Mutating a nanobody against a bacterial FHA domain-containing protein

The starting design is a nanobody of 114 residues, set against a loop-rich face of a bacterial FHA domain-containing protein. Every structure and every effect on binding described here comes from computer prediction, not from measurement.

Target sequence: MIAFFTMGSGPAQSAPKPTPVTITATYDFSTFPDVIGTFTTSGALTISGDSTMHVDLNANGIRAHCVVTLIASDGTIIIHQECQFGSPTPEGRWEIVSGTGAYVNLKGNGSLLMPDDQEAMTGVIY

Starting nanobody: QVQLQESGGGLVQAGGSLRLSCAASGSIKFITMSGWYRQAPGKQREFVAISYSGYKNYAGSVKGRFTISRDNAKNTVYLQMNSLEPEDTAVYYCNVAKGFRFYWGQGTQVTVSA

A model of the two together, with the target as the first chain:
Amino acid sequence: MIAFFTMGSGPAQSAPKPTPVTITATYDFSTFPDVIGTFTTSGALTISGDSTMHVDLNANGIRAHCVVTLIASDGTIIIHQECQFGSPTPEGRWEIVSGTGAYVNLKGNGSLLMPDDQEAMTGVIY
Amino acid sequence: QVQLQESGGGLVQAGGSLRLSCAASGSIKFITMSGWYRQAPGKQREFVAISYSGYKNYAGSVKGRFTISRDNAKNTVYLQMNSLEPEDTAVYYCNVAKGFRFYWGQGTQVTVSA
Repeated sequence: MIAFFTMGSGPAQSAPKPTPVTITATYDFSTFPDVIGTFTTSGALTISGDSTMHVDLNANGIRAHCVVTLIASDGTIIIHQECQFGSPTPEGRWEIVSGTGAYVNLKGNGSLLMPDDQEAMTGVIY
Repeated sequence: QVQLQESGGGLVQAGGSLRLSCAASGSIKFITMSGWYRQAPGKQREFVAISYSGYKNYAGSVKGRFTISRDNAKNTVYLQMNSLEPEDTAVYYCNVAKGFRFYWGQGTQVTVSA
């Protein structure tokens, strides 16, 4: 039954397959190291909302651990990032560590780039 | 695009002082942090000092002798270097970050003679 398998049993009955996602954000740096912005997603998720990022720089300012909170209408997603600065475009990796509401069980990880005041996280969710 | 110009390097005897300047120009919307790094011949570039949001930190080898500062009106970053030693001889580079992107200067030579 198409309605049965499509609406309730299709993707949800598969083993948790990593599914491609892109998360992009733009930040206002006036409050660095606690910055605010907006995000959108494409691929496995198509949501948008406000985002915050706390940047915890290492002693020499070349590496950072960042905590990102994506705030959507139906819940939040907390992402940890490990970033490396010192190149023209900072790069790193990201991992979903928790969520609320619609995202309480969401997992994911991938790579990131941070050109100028933007951030692009690419990877998978499951 | 941000362009940086260092100045203030030169030859100084051990125990002396120098003040390096790093003037930023070009299109600057927001500078999140600034810093100083150095590279001696045959060595990798090493951290000297960083400043952001009221926070400052220094490499152990220069702590207490070097001070990073900024003049926002002149859009200039400084490195005050006191009690200089021959091992401080290097090309000194400033950097600034605009958002997440780092910009580097061309460098200024500091030579400390015994």

Residues are numbered sequentially along each chain, not by an antibody scheme. In CDR1, the binder's Thr32 rests on target Phe29 and Phe32, and its Met33 on target Leu57. In CDR2, Ile50 meets target Gly61, Tyr52 lies against target Phe32 and Leu57, and Ser53 and Asn57 hydrogen-bond to the target's backbone. Framework residues Tyr37 and Phe47 meet target Asn60. CDR3 sets Phe100 among target Tyr27, Phe29, Met53 and Met114, with Arg101 against target Asp116 and Phe102 against target Phe85. Mutations always refer to the binder, and each mutant is made from and compared with the incumbent, the best design so far.

1. Is the I50T, Y52L mutant predicted to be worse at binding than the incumbent? Yes, it comes out worse. These CDR2 mutations remove the ring that covers target Phe32 and Leu57 and put a polar group beside target Gly61. The mutant cannot be placed reliably, and either mutation could be responsible.

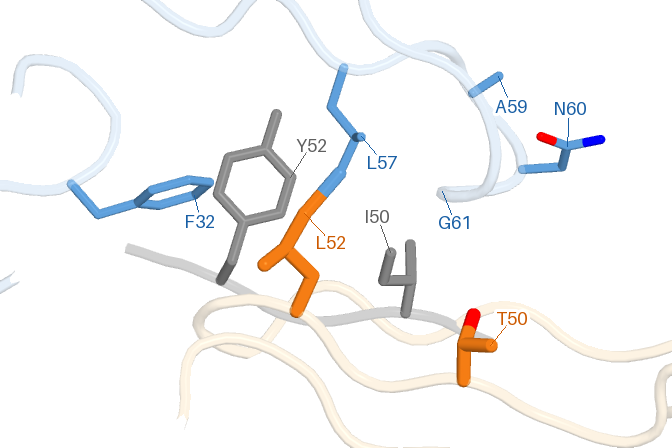
Y52L and I50T near target Phe32, Leu57 and Gly61, with old side chains gray, new ones orange and target residues blue. The close-ups each come from a single predicted structure, whose polar contacts are dashed; the text goes by what most predictions agree on, which may be fewer bonds.

2. In what direction, if any, would Y52V with F102Q move predicted binding? Downward. The binder gives up the ring against target Phe32 and Leu57 and the ring against target Phe85. Small valine and polar glutamine may cover these greasy surfaces poorly, but no dependable structure emerges to show it.

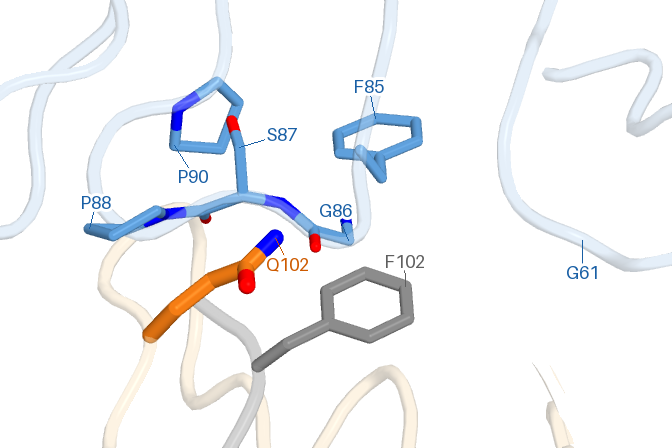
F102Q near target Phe85, Gly86 and Ser87.

3. Is the S53Y, F100L mutant expected to be a poorer binder than the incumbent? Yes, poorer. Binder Ser53, which hydrogen-bonds to the backbone of target Phe32, becomes much bulkier, while Phe100 loses the ring that meets target Phe29 and Met114. The placement is uncertain, and the two effects cannot be separated.

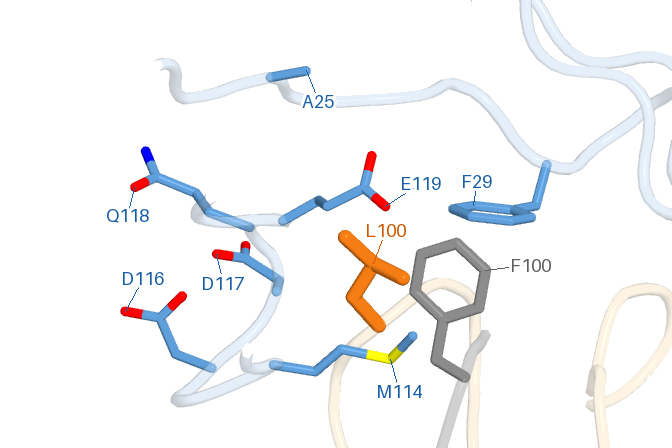
F100L near target Phe29, Met114 and Asp116.

4. True or false: Y52D would cost the binder some of its predicted binding. True, binding is lost in the model. This mutation isolates binder position 52. No trustworthy pose results, but a short, charged aspartate is a plausible mismatch for target Phe32 and Leu57, which tyrosine covers with its ring.

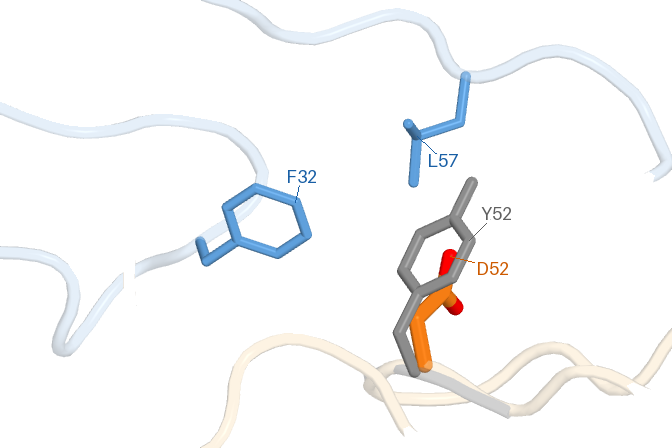
Y52D, laid onto the earlier design's pose, beside target Phe32 and Leu57.

5. True or false: Y52N with S53I would boost predicted affinity. False; computed affinity goes down, and the pose is unreliable. Asparagine lacks the ring that lies on target Phe32 and Leu57, and isoleucine has no hydroxyl to offer the target's backbone. Every replacement of binder Tyr52 removes its aromatic surface, a likely common cause, though only Y52D is tested alone.

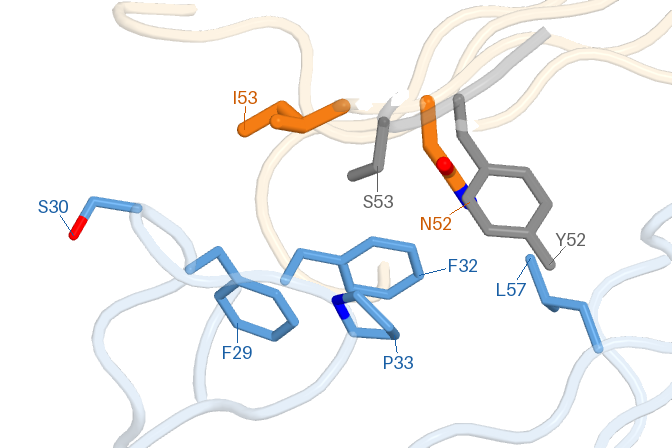
Y52N and S53I near target Phe32, Pro33 and Leu57.

6. Does I50V compromise predicted recognition of the target? No, it is about the same. Valine keeps the hydrophobic character of the CDR2 residue that touches target Gly61 and is only one carbon smaller. That may explain the tolerance, although the mutant's placement is doubtful. The incumbent stays.

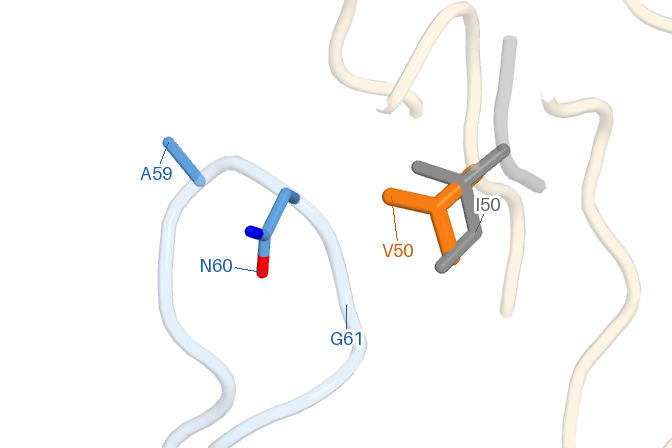
I50V near target Ala59, Asn60 and Gly61.

7. Is the K98L mutant modelled as worse at binding than the incumbent? No, it is roughly equivalent. Lysine and leucine at this CDR3 position both merely graze target Asp116, so the positive charge seems to contribute little here. The mutation is not kept.

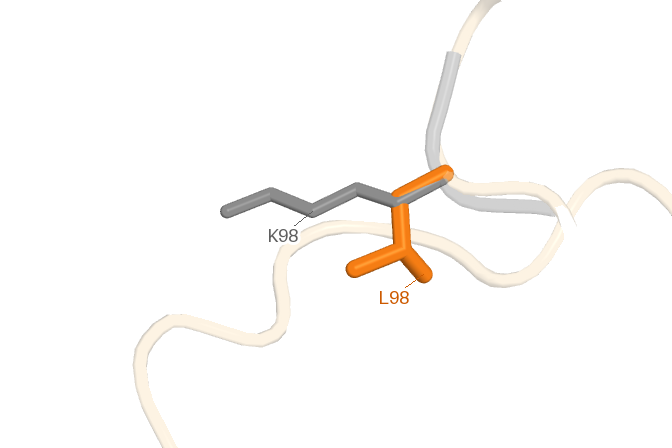
K98L, with no target residue close enough to be drawn.

8. Which way, if at all, would G99K with F100V shift predicted binding? Downward. Binder Gly99, which only brushes target Phe29 and Asp116, gains a long charged side chain, while Phe100 shrinks. Valine probably cannot span the hydrophobic patch, and losing glycine may strain CDR3, but no credible pose is available to decide.

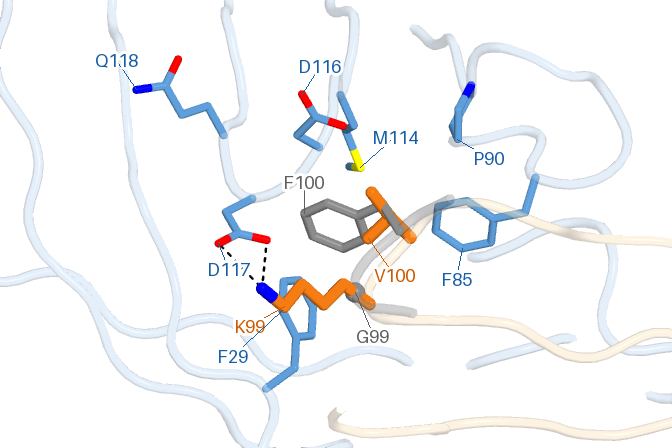
F100V and G99K near target Phe29, Met114 and Asp116.

9. Is the F102L mutant a poorer predicted binder than the incumbent? No, it is far better in the model and becomes the incumbent. Where phenylalanine touches only target Phe85, leucine also lies against Gly86 and makes backbone hydrogen bonds with Gly86 and Ser87. Binder Thr32, Met33 and Ala97 now reach target Phe85 too. The mutation appears to let CDR3 settle along this target loop.

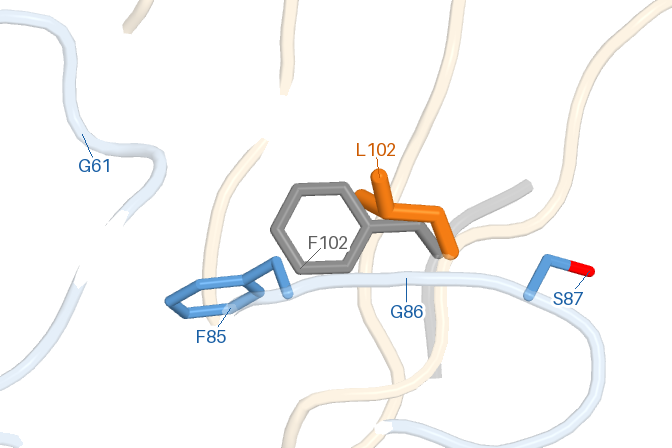
F102L beside target Phe85, Gly86 and Ser87.

10. True or false: F100T would cost the binder some of its computed binding. True, and the predicted loss is large. In the incumbent, Phe100 sits in a hydrophobic pocket that includes target Phe29, Met53, Val55, Phe85, Pro90 and Met114. Small, polar threonine probably leaves it unfilled, and the mutant finds no convincing placement.

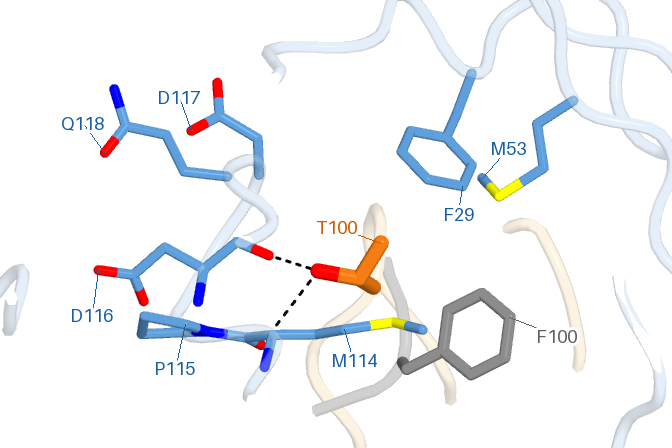
F100T near target Phe29, Met53 and Met114.

11. True or false: R101S with L102Y would raise predicted affinity. True, it goes up in the model, and both mutations are carried forward. Binder Ser101 keeps arginine's hydrogen bond to the backbone of target Pro88, gives up contact with Pro90 and adds a bond to the backbone of Asp116. Binder Tyr102 lies along target Phe85 to Ser87, pairs backbones with Ser87 and bonds to the backbone of Gly61, presumably through its hydroxyl. A ring can therefore fit here, and this one has a polar tip that phenylalanine lacks. The credit belongs to the pair.

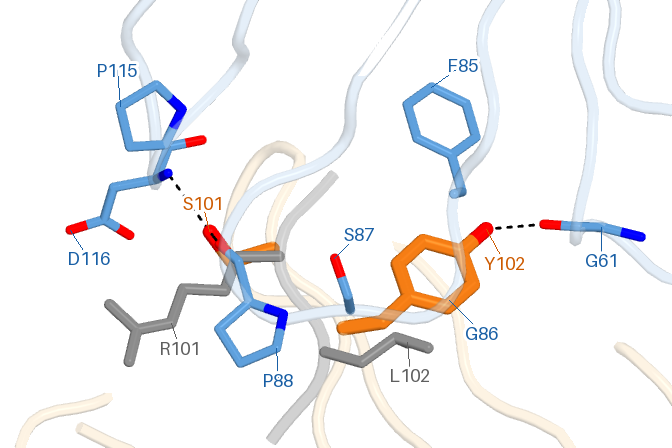
L102Y and R101S among target Gly61, Phe85, Ser87, Pro88 and Asp116.

12. Does T32V compromise modelled recognition of the target? No, predicted recognition improves, and this mutant becomes the incumbent. The CDR1 residue touches target Phe29 and Phe32 both before and after. Valine has nearly threonine's shape, with a methyl in place of the hydroxyl, so the gain probably reflects a better chemical match to those rings.

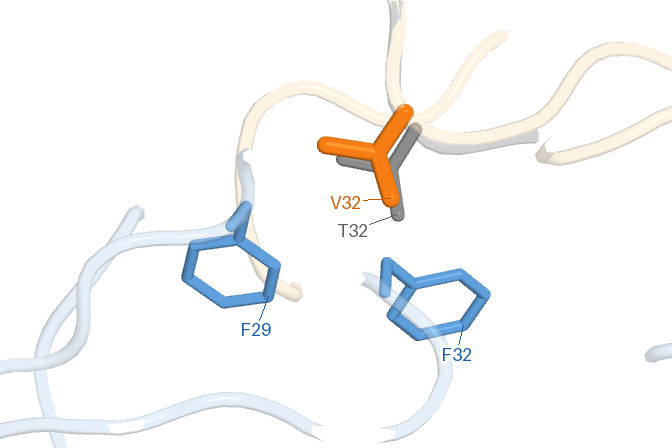
T32V beside target Phe29 and Phe32.

13. Is the S34N, Y102L mutant predicted to bind worse than the incumbent? Yes, worse. Binder position 34 makes no lasting target contact as either residue. Leucine at 102 stays on target Phe85 and Gly86 but loses tyrosine's hydrogen bond to Gly61 and its contact with Ile62, while binder Phe100 loses target Tyr27, Asp117 and Gln118. This points toward Y102L, though an indirect effect of S34N remains possible.

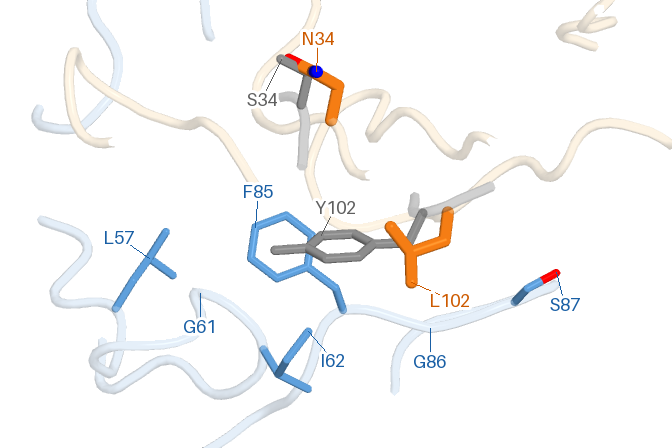
Y102L and S34N near target Gly61, Ile62, Phe85 and Gly86.

14. In what direction, if any, would G99Y with Y102L move computed binding? Sharply downward. Binder Tyr99 makes fuller contact than glycine with target Phe29 and Asp116 and reaches Asp117, but binder Phe100 loses its backbone bond to target Asp116. Leu102 lets go of target Gly61, Ile62 and Ser87. The added bulk may displace CDR3, although G99Y is not tested alone.

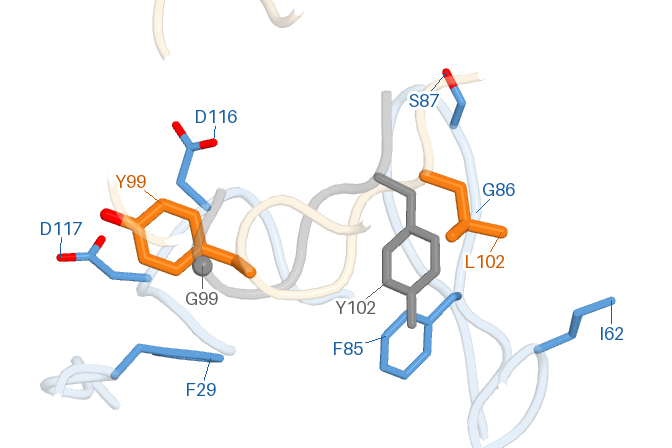
Y102L and G99Y near target Phe29, Phe85, Asp116 and Asp117.

15. Is the A97R mutant expected to bind more poorly than the incumbent? Yes, far more poorly. Alanine at this CDR3 position has no persistent target contact, whereas arginine reaches target Phe32 and Phe85. The likely cost is crowding a large, charged group into a hydrophobic area, so new contacts need not be helpful ones.

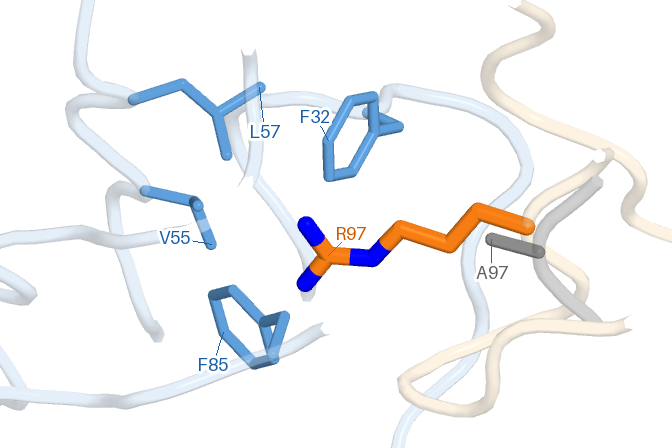
A97R near target Phe32, Val55, Leu57 and Phe85.

16. True or false: F100L by itself would cost some predicted binding. True, a great deal is lost in the model. Leucine keeps the backbone bond to target Asp116 and picks up Phe32 and Val55, but loses Tyr27, Met53, Asp117 and Gln118. Binder Tyr102 also loosens its hold, and a new salt bridge from binder Lys98 to target Asp116 does not compensate. Hydrophobicity alone seems insufficient for this pocket.

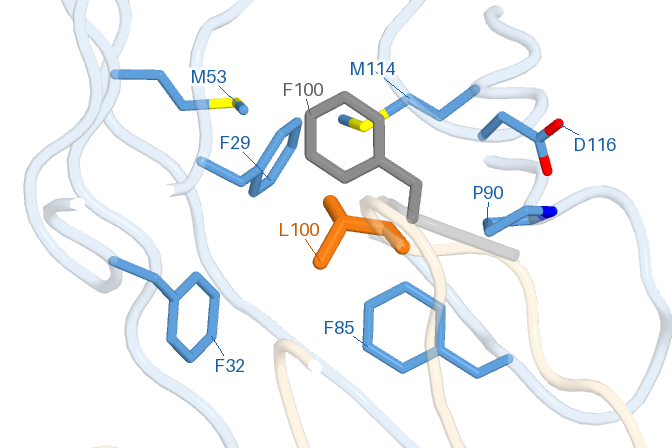
F100L among target Phe29, Met53, Phe85 and Met114.

17. True or false: F100M would boost computed affinity. False; predicted affinity falls steeply. Methionine is longer and more flexible than leucine, yet it touches the same target residues and likewise misses Tyr27 and Met53. Together with the other replacements at binder position 100, this suggests that the pocket needs a broad, flat ring.

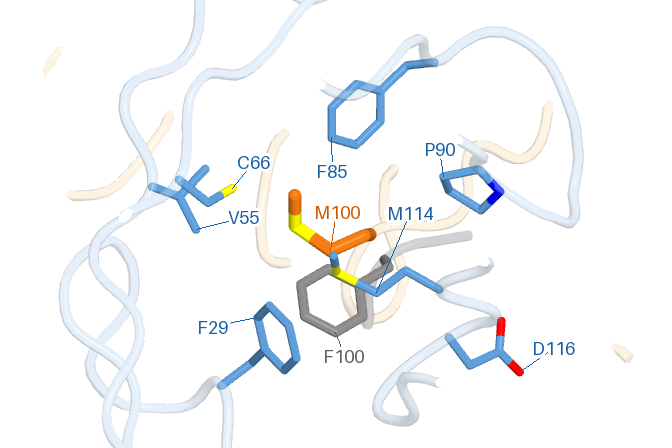
F100M among target Phe29, Val55, Phe85 and Met114.

18. Does A97R with G99Y compromise predicted recognition? Yes, severely. Two small CDR3 residues with little or no target contact become bulky, and the mutant has no reliable pose. A97R causes a large predicted loss by itself, and tyrosine at 99 does not rescue it.

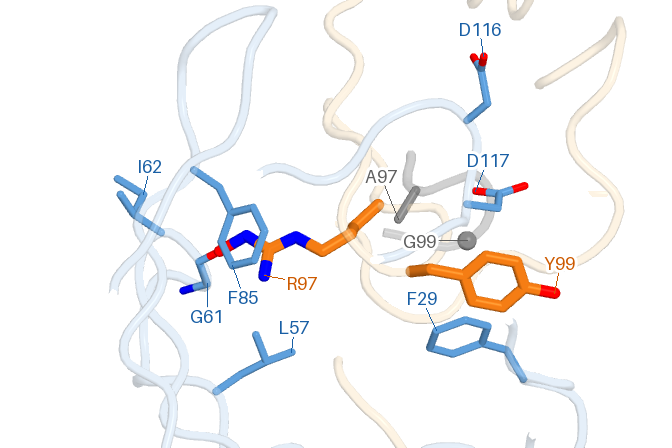
G99Y and A97R near target Phe29, Phe85 and Asp116.

The best design overall is mutant 12, which differs from the start by T32V, R101S and F102Y. It is predicted to bind far better than the starting nanobody, and its interface is modelled with confidence.

Final nanobody: QVQLQESGGGLVQAGGSLRLSCAASGSIKFIVMSGWYRQAPGKQREFVAISYSGYKNYAGSVKGRFTISRDNAKNTVYLQMNSLEPEDTAVYYCNVAKGFSYYWGQGTQVTVSA

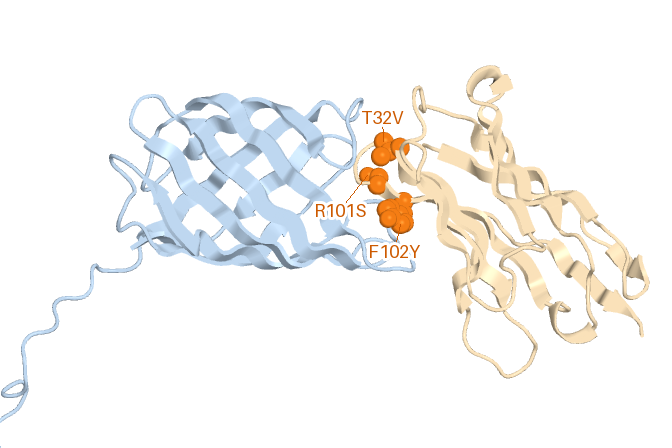
The whole final complex, with the target pale blue, the binder pale orange and the side chains that differ from the start as orange spheres.

The predictions favor a binder that covers this target's hydrophobic side chains and hydrogen-bonds to the backbone of its loops. CDR3 carries much of the interface, with Phe100 among target Tyr27, Phe29, Met53, Phe85 and Met114. Next to it, the favored pair is a small, polar Ser101 bonding to target Pro88 and Asp116, and Tyr102 bridging target Gly61 and the Phe85 to Ser87 loop. Target Phe29 and Phe32 suit a compact, nonpolar valine at binder position 32, while target Phe32 and Leu57 suit the ring of binder Tyr52. Binder Ser53 and Tyr37 supply further bonds to the target's backbone, though neither is tested alone.

The predictions disfavor nonaromatic residues at binder position 100, aspartate and probably other nonaromatic residues at 52, and arginine at 97. Glycine looks safest at 99, though it is only ever changed alongside another mutation. I50V and K98L appear tolerated in the starting design but bring no predicted gain.